Researcher: The target is Protein C10 from Hyalella azteca: MAKPVKLTCAQAKECLTTVLDWVRDDAARDAGVAELVPPGSVEEAREAAGNDMVALMTRVYPIIATLTSAAIVPLGYPKDGSGVLQFERAVQSLLPQDAELARLHSELRSYYLPAVVFPPPHSTSPNP

The starting minibinder is: QSSRRRAELYRSRRALRKFFIALVASALDDEDDEDFEKKLRRLLASLGASKEDIDNFIRALKGLNKEEIVEFFFLLFGDFFFAEQ

Computed backbone of the complex, before any changes:
Amino acid sequence: MAKPVKLTCAQAKECLTTVLDWVRDDAARDAGVAELVPPGSVEEAREAAGNDMVALMTRVYPIIATLTSAAIVPLGYPKDGSGVLQFERAVQSLLPQDAELARLHSELRSYYLPAVVFPPPHSTSPNP
Amino acid sequence: QSSRRRAELYRSRRALRKFFIALVASALDDEDDEDFEKKLRRLLASLGASKEDIDNFIRALKGLNKEEIVEFFFLLFGDFFFAEQ
């Protein structure tokens, strides 16, 4: 029944760019997507989850998965979690050959993975 | 503070690693998918997730069998579970 979707780097980048636009900007979502993911819900979920991995996984990831599914269904992926998994498999196989794709993929994942603690912003300045 | 936050992140990763290992063990058992989902829910609750959050997460996994759910965790979160640091 379902044929394997052959995903190109260009298609993958287009999908990830669309999802990132939807994540960043409630107004970028069309009416069907906005019905599935209401305005403010990504920011609210991220604020509630903080840097807690379990909360990020259970509160933020389902929203990102919903947006991802909406972006990939037109390419022929199933509408459920199977489609998202198939898409992720394909994207990961393409990452070694396309640095922009890898950057987009990493940026999207940063919404549902905890941030690594980085050097303090004031500690490197020699001028107080 | 950054060393404390790194220590907390490592403890969180260790808990999630144990969660994933338990999930793999459950997937290797001859349990049906309904029993696997009950185990997954129990494991997520033990990590502190609320019933509502668990329901929403399980909904995002709709359409996956137990082996695909294990693959899902490995592909999306495996770098975090098994990072050495």
């Amino acid at each position: 029944m379902a044929k394997p979707v052959k995903l190109t780097c260009a298609q993958a980048k287009e999908c990830l760019t669309t999802v990132l636009d939807w994540v960043r900007d409630d107004a970028a979502r069309d009416a069907g997507v906005a019905e599935l993911v209401p305005p403010g819900s990504v920011e609210e979920a991220r604020e509630a989850a903080g840097n807690d991995m379990v909360a990020l996984m259970t509160r933020v990831y389902p929203i990102i998965a919903t947006l991802t599914s909406a972006a990939i269904v037109p390419l022929g992926y199933p509408k459920d979690g199977s489609g998202v998994l198939q898409f992720e498999r394909a994207v990961q196989s393409l990452l070694p050959q396309d640095a922009e794709l890898a950057r987009l993929h990493s940026e999207l994942r940063s919404y549902y993975l905890p941030a690594v603690v980085f050097p303090p912003p004031h500690s490197t300045s020699p001028n107080p | 503070q950054s060393s404390r936050r790194r220590a907390e992140l490592y403890r969180s990763r260790r808990a999630l690693r144990k969660f994933f290992i338990a999930l793999v063990a459950s997937a290797l058992d001859d349990e049906d998918d309904e029993d696997f989902e009950k185990k997954l829910r129990r494991l997520l609750a033990s990590l502190g997730a609320s019933k509502e959050d668990i329901d929403n997460f399980i909904r995002a996994l709709k359409g996956l069998n137990k082996e695909e759910i294990v693959e899902f965790f490995f592909l999306l979160f495996g770098d975090f579970f098994f990072a050495e640091q």

Modeller: All structures and outcomes here are computed, so the verdicts reflect predictions rather than measured affinities.

Researcher: What does Arg5Tyr/Asp53His/Phe80Tyr do to the binder? Arg5 has no lasting contact, Asp53 forms a salt bridge with target Arg59, and Phe80 lies against target Met53 and Pro114.

Modeller: It is predicted to be tolerated, and the starting sequence remains the working design. His53 trades the salt bridge for packing against target Thr58 and Arg59, while Tyr80 only grazes Pro114. Neither original interaction seems essential.

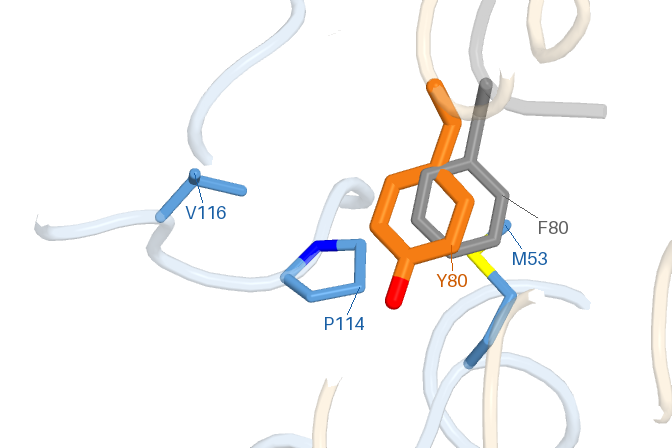
Phe80Tyr near target Met53 and Pro114, with the old side chain gray, the new one orange and target residues blue. These views use one predicted model apiece and draw its polar contacts as dashes; only those that persist from model to model count as bonds in the text.

Researcher: And Ala49Val/Leu64Arg? Ala49 brushes target Val54 and Thr58, while Leu64 covers target Gly81, Ser82 and Leu85.

Modeller: The modelled interaction gets much weaker. Val49 reaches target Thr58, but Arg64 keeps only Gly81. A charged side chain probably substitutes poorly for leucine against target Leu85.

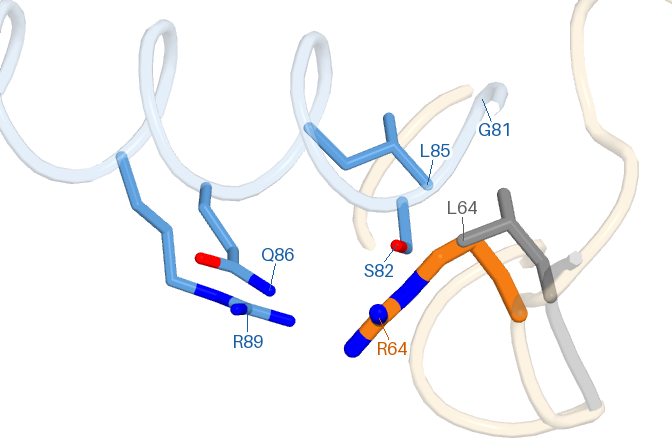
Leu64Arg beside target Gly81, Ser82 and Leu85.

Researcher: What about Leu16Phe/Lys62Ser/Leu76Arg? Leu16 touches target Met53, Lys62 makes a backbone hydrogen bond with target Gly81, and Leu76 sits against target Tyr61, Glu88 and Tyr112.

Modeller: This is predicted to be harmless, without displacing the working design. Phe16 adds target Val54 and Met57, and Ser62 keeps the backbone bond. Arg76 retains leucine's packing, hydrogen-bonds to both tyrosines and pairs with Glu88, which may offset the cost of burying its charge.

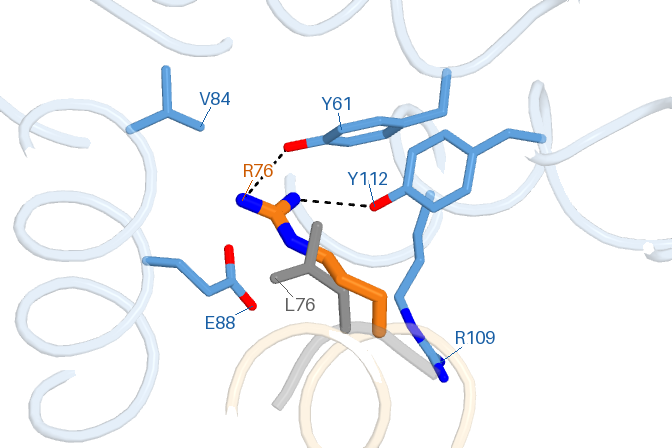
Leu76Arg among target Tyr61, Glu88 and Tyr112.

Researcher: How does Leu44Tyr/Phe57Ile/Gly63Ala fare? Leu44 and Gly63 make only glancing contacts, whereas Phe57, in the binder's third helix, spans target Met57, Thr58 and Tyr61.

Modeller: It is predicted to destabilize the complex. Tyr44 and Ala63 gain contacts, but Ile57 loses target Met57, and binder Lys62 loses its backbone bond. The smaller, branched isoleucine may fit less well than the ring.

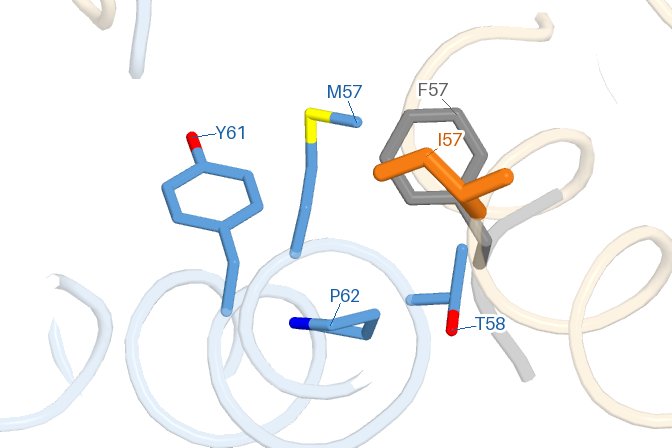
Phe57Ile facing target Met57, Thr58 and Tyr61.

Researcher: Consider Ser12His/Ala49Glu/Leu76Ala. Ser12 skims target Met53, Ala49 skims target Val54 and Thr58, and Leu76 lies by target Tyr61, Glu88 and Tyr112.

Modeller: Binding is predicted to diminish. His12 meets target Met53 and Glu49 hydrogen-bonds to Thr58, yet Ala76 keeps only the backbone bond to target Arg109. Emptying the space beside the tyrosines likely outweighs those gains.

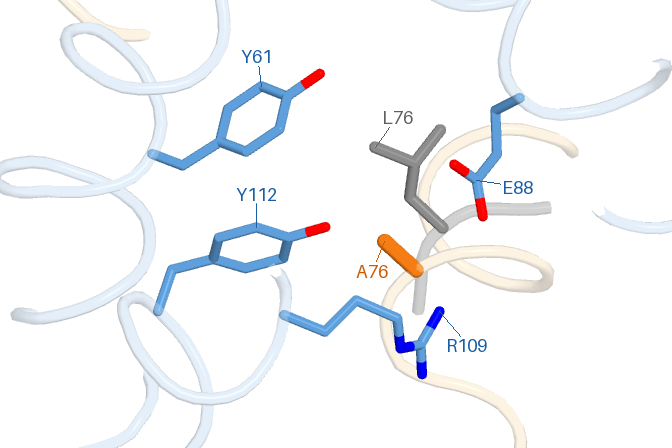
Leu76Ala near target Tyr61, Glu88 and Tyr112.

Researcher: What happens with Ser12Met/Ala49Trp/Gly63Asn? All three originals are small and touch the target lightly, Gly63 at Asp80 and Ser82.

Modeller: This is predicted to be very damaging. Met12 meets target Met53, and Trp49 spreads over Val54, Met57 and Thr58. However, binder Leu47 loses target Val54 and binder Leu9 loses target Pro114, suggesting that added bulk displaces neighbouring contacts.

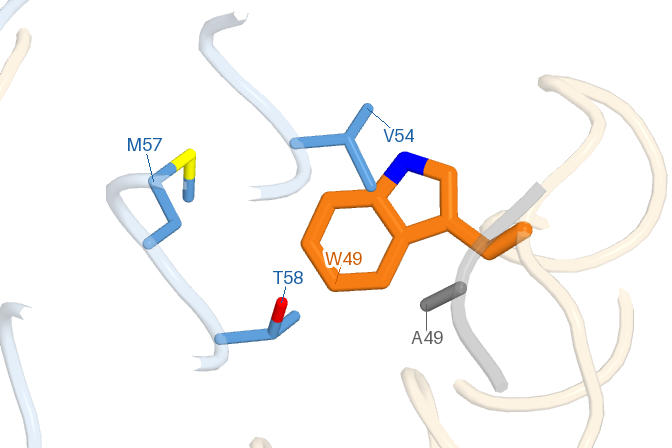
Ala49Trp beside target Val54, Met57 and Thr58.

Researcher: And Gln1Leu/Ala49Val/Leu76Phe? Gln1 has no regular partner, Ala49 grazes target Val54 and Thr58, and Leu76 contacts target Tyr61, Glu88 and Tyr112.

Modeller: The variant is predicted to boost binding and becomes the working design, with all three replacements. Val49 rests on target Thr58, and Phe76 adds target Val84 to leucine's partners, plausibly filling the aromatic site better. Binder Glu8 also gains a hydrogen bond to target Asn51's backbone. The credit cannot be divided, though Val49's presence here casts more suspicion on Arg64 earlier.

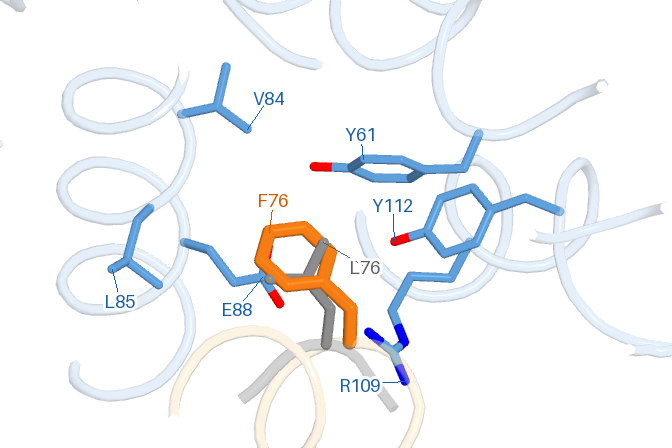
Leu76Phe among target Tyr61, Val84, Glu88 and Tyr112.

Researcher: How about Leu64Phe/Glu84Leu? Leu64 covers target Gly81, Ser82 and Leu85, and Glu84 just reaches target Phe118.

Modeller: It is predicted to destabilize the complex greatly. Leu84 has no lasting contact. Phe64 keeps leucine's partners, but nearby binder Ala60 loses target Pro62, and Lys62 loses its backbone bond. The ring may be too bulky for this loop to sit closely.

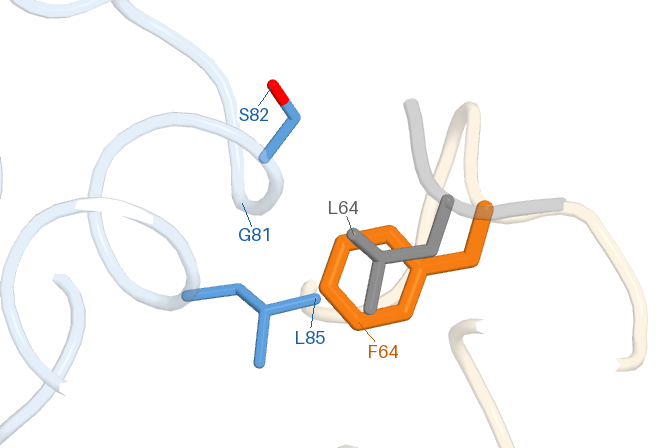
Leu64Phe against target Gly81, Ser82 and Leu85.

Researcher: What of Leu1Tyr/Leu16Tyr/Glu71Asp? Leu1 lacks a partner, Leu16 now touches target Met53, Val54 and Met57, and Glu71 contacts target Leu85 while pairing with Arg89.

Modeller: The modelled interaction weakens. Tyr1 finds target Pro120, but Tyr16 loses Val54, and the shorter Asp71 keeps its salt bridge while losing Leu85. Since phenylalanine was tolerated at 16, tyrosine's hydroxyl may be what suits this nonpolar patch poorly.

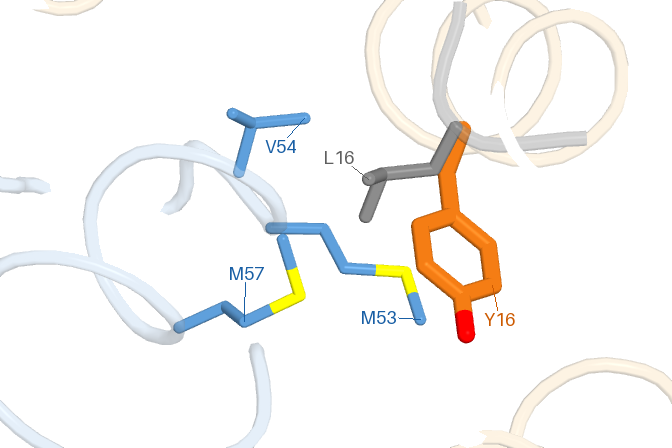
Leu16Tyr near target Met53, Val54 and Met57.

Researcher: Take Ser12Asn/Phe77Val. Ser12 now touches target Asp52 and Met53, hydrogen-bonding to the latter's backbone. Phe77, in the binder's fourth helix, contacts target Met57, Tyr61, Tyr112 and Leu113.

Modeller: That is predicted to be harmful. Asn12 keeps the hydrogen bond but not the packing, and Val77 merely brushes target Met53. Valine is probably too short for the hydrophobic pocket that the ring occupies.

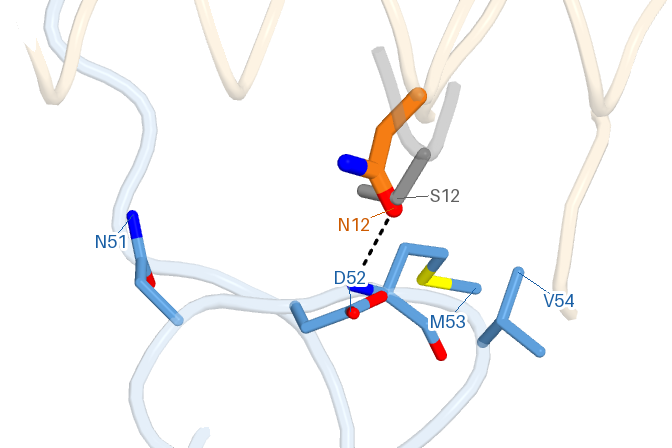
Ser12Asn beside target Asn51, Asp52 and Met53.

Researcher: What does Phe57Tyr/Phe72Trp/Gln85Leu do? Phe57 now lies on target Met57, Thr58 and Pro62, Phe72 touches target Tyr61, and Gln85 has no steady partner.

Modeller: Binding is predicted to diminish sharply. Tyr57 keeps the same partners, and Trp72 even adds a hydrogen bond to target Tyr61, so their contacts don't explain it. Binder Glu68 loses its salt bridge to target Arg89 and Phe76 loses target Val84, perhaps because the larger rings shift the fit.

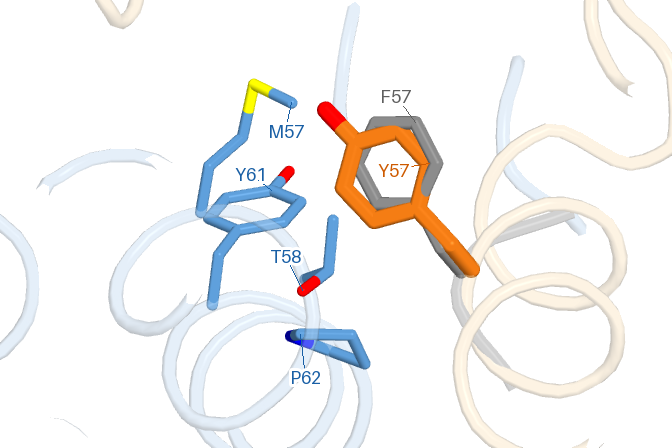
Phe57Tyr facing target Met57, Thr58 and Pro62.

Researcher: And Ser12Gly/Phe76Lys/Ala83Val? Ser12 bonds to target Met53's backbone, Phe76 contacts target Tyr61, Val84, Glu88 and Tyr112, and Ala83 touches target Phe118.

Modeller: The complex is predicted to be destabilized. Gly12 cannot make serine's side-chain bond, and Val83 loses its contact. Lys76 pairs with target Glu88 but gives up Val84 and Tyr112. Unlike the earlier arginine, it misses one tyrosine, suggesting that a salt bridge alone is not enough here.

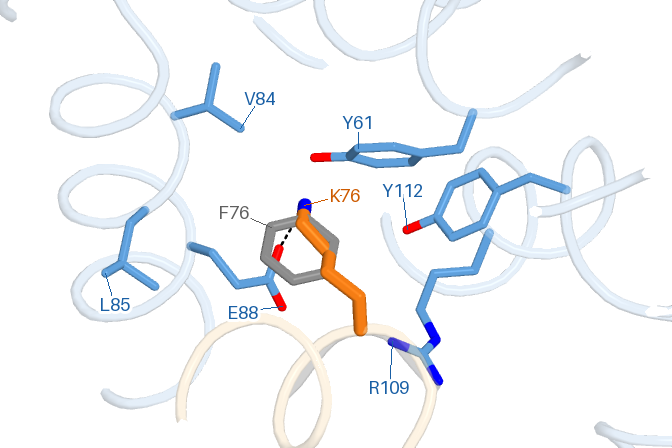
Phe76Lys among target Tyr61, Val84, Glu88 and Tyr112.

Researcher: How does Tyr10Met/Val49Leu do? Tyr10 grazes target Pro120, and Val49 rests on target Thr58.

Modeller: The modelled interaction becomes far weaker. Met10 has no lasting contact, Leu49 adds target Val54, and binder Glu8 loses target Asn51. These modest changes don't account for so large a drop, although glutamate and tryptophan at 49 also appeared in weaker variants.

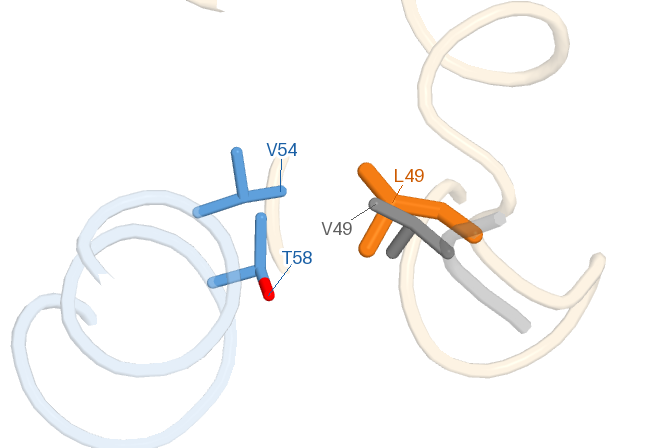
Val49Leu beside target Val54 and Thr58.

Researcher: What about Ala60Arg/Phe77Ser? Ala60 sits against target Pro62, and Phe77 against target Met57, Tyr61, Tyr112 and Leu113.

Modeller: It is predicted to be severely damaging. Arg60 extends to target Ala65, but Ser77 only skims Arg109 and Leu113. As with valine, the likely cost is a vacated hydrophobic pocket, which a small polar residue cannot fill.

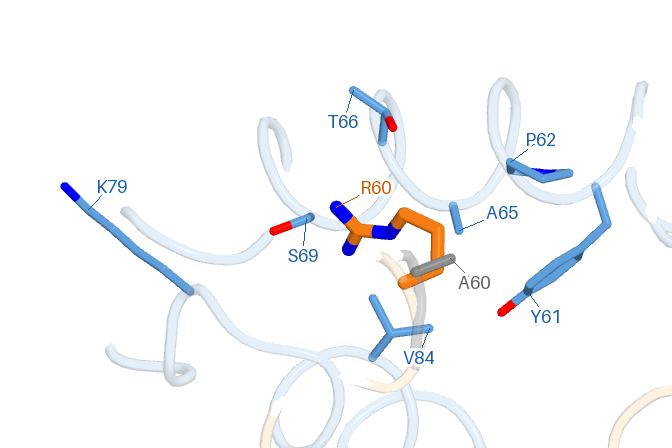
Ala60Arg near target Pro62 and Ala65.

Researcher: And Tyr10Trp/Leu16Tyr? Tyr10 lightly touches target Pro120, while Leu16 covers target Met53, Val54 and Met57.

Modeller: This is predicted to diminish binding. Trp10 finds no regular partner. Tyr16 again loses target Val54, and binder Leu9 again loses target Met53. The repetition suggests that tyrosine unsettles the binder's first helix, though neither variant isolates it.

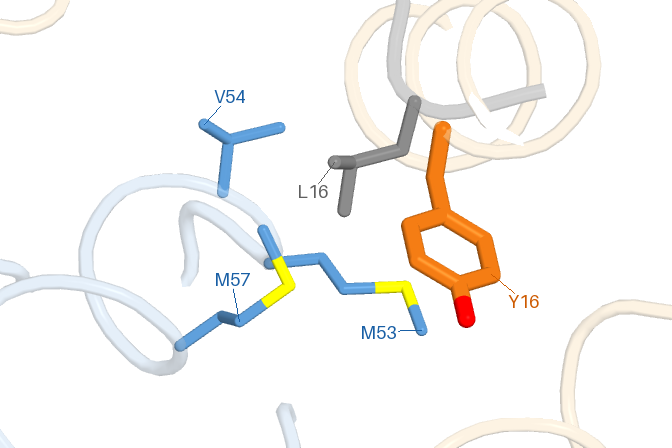
Leu16Tyr alongside target Met53, Val54 and Met57.

Researcher: What comes of Asp30Ile/Phe81Ile? Neither Asp30, in a loop, nor Phe81, in the fourth helix, steadily contacts the target.

Modeller: The pair is predicted to be advantageous, and both replacements join the working design. Ile30 stays off the interface, Ile81 brushes target Met53, and binder Phe80 loses that residue. The contacts don't explain the gain; an effect on the binder's own fold is possible.

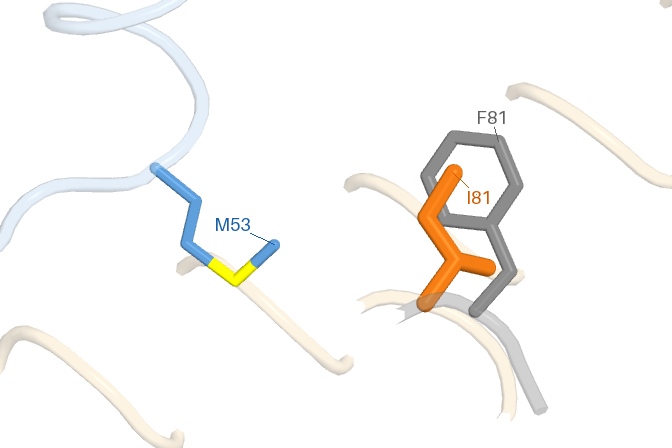
Phe81Ile near target Met53.

Researcher: How about Phe57Lys/Glu68Lys? Phe57 lies on target Met57, Thr58 and Pro62, and Glu68 touches target Leu85 and pairs with Arg89.

Modeller: It is predicted to be extremely harmful, and no reliable bound arrangement emerges, so new contacts cannot be described. Presumably Lys57 brings charge to a largely nonpolar surface, while Lys68 turns attraction to target Arg89 into repulsion.

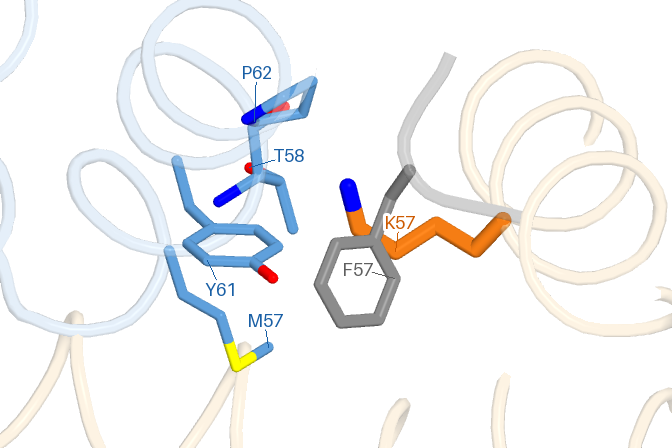
Phe57Lys, laid onto the earlier design's pose, by target Met57, Thr58 and Pro62.

Researcher: And Phe57Asn/Phe77Tyr? Phe57 covers target Met57, Thr58 and Pro62, while Phe77 contacts target Met57, Tyr61, Tyr112 and Leu113.

Modeller: The modelled interaction gets much weaker. Asn57 hydrogen-bonds to target Thr58's backbone but loses Met57 and Pro62, and Tyr77 loses Tyr61. Both sites seem to prefer a plain hydrophobic ring to polar groups.

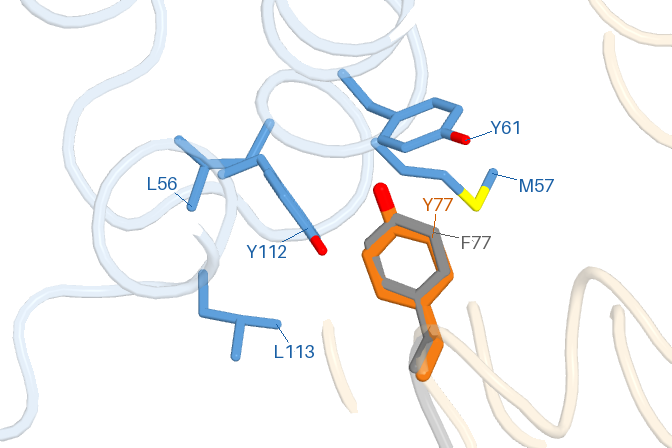
Phe77Tyr among target Met57, Tyr61, Tyr112 and Leu113.

Researcher: Which design comes out best overall?

Modeller: The one carrying Gln1Leu/Asp30Ile/Ala49Val/Leu76Phe/Phe81Ile. It is predicted to bind far better than the start, with a confidently modelled interface.

Its sequence is: LSSRRRAELYRSRRALRKFFIALVASALDIEDDEDFEKKLRRLLASLGVSKEDIDNFIRALKGLNKEEIVEFFFLFFGDFIFAEQ

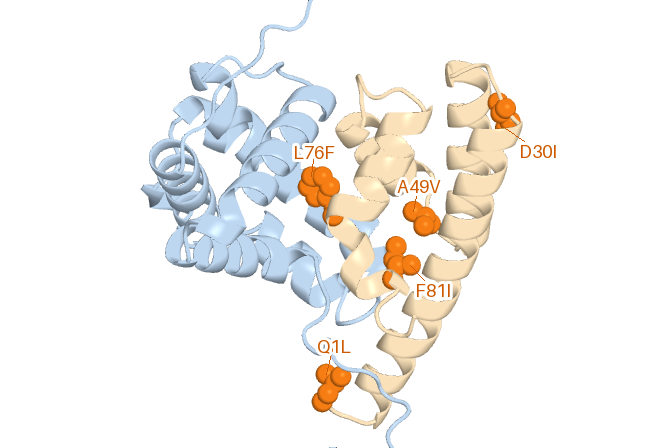
The final complex, with the target pale blue, the binder pale orange and side chains that differ from the start as orange spheres.

Researcher: What does this target want from a binder?

Modeller: The predictions favor well-fitted hydrophobic side chains, although replacements always came in groups, so single-position preferences are inferred. Binder Phe57 covers target Met57, Thr58 and Pro62, and Phe77 fills the pocket of target Met57, Tyr61, Tyr112 and Leu113. Position 76 needs enough bulk to reach both tyrosines, with phenylalanine favored and arginine tolerated in place of leucine.

Around that core, the predictions favor leucine at 64 against target Leu85, leucine or phenylalanine at 16 against target Met53, compact valine at 49, and serine at 12 bonding to the target backbone. Binder Glu68 and Glu71 complement target Arg89.

They argue against shrinking 57, 76 or 77, placing tyrosine at 16, 57 or 77, enlarging 64, going beyond valine at 49, and putting positive charge near target Arg89. An extra contact or hydrogen bond is no assurance of a predicted gain when neighbouring packing is lost.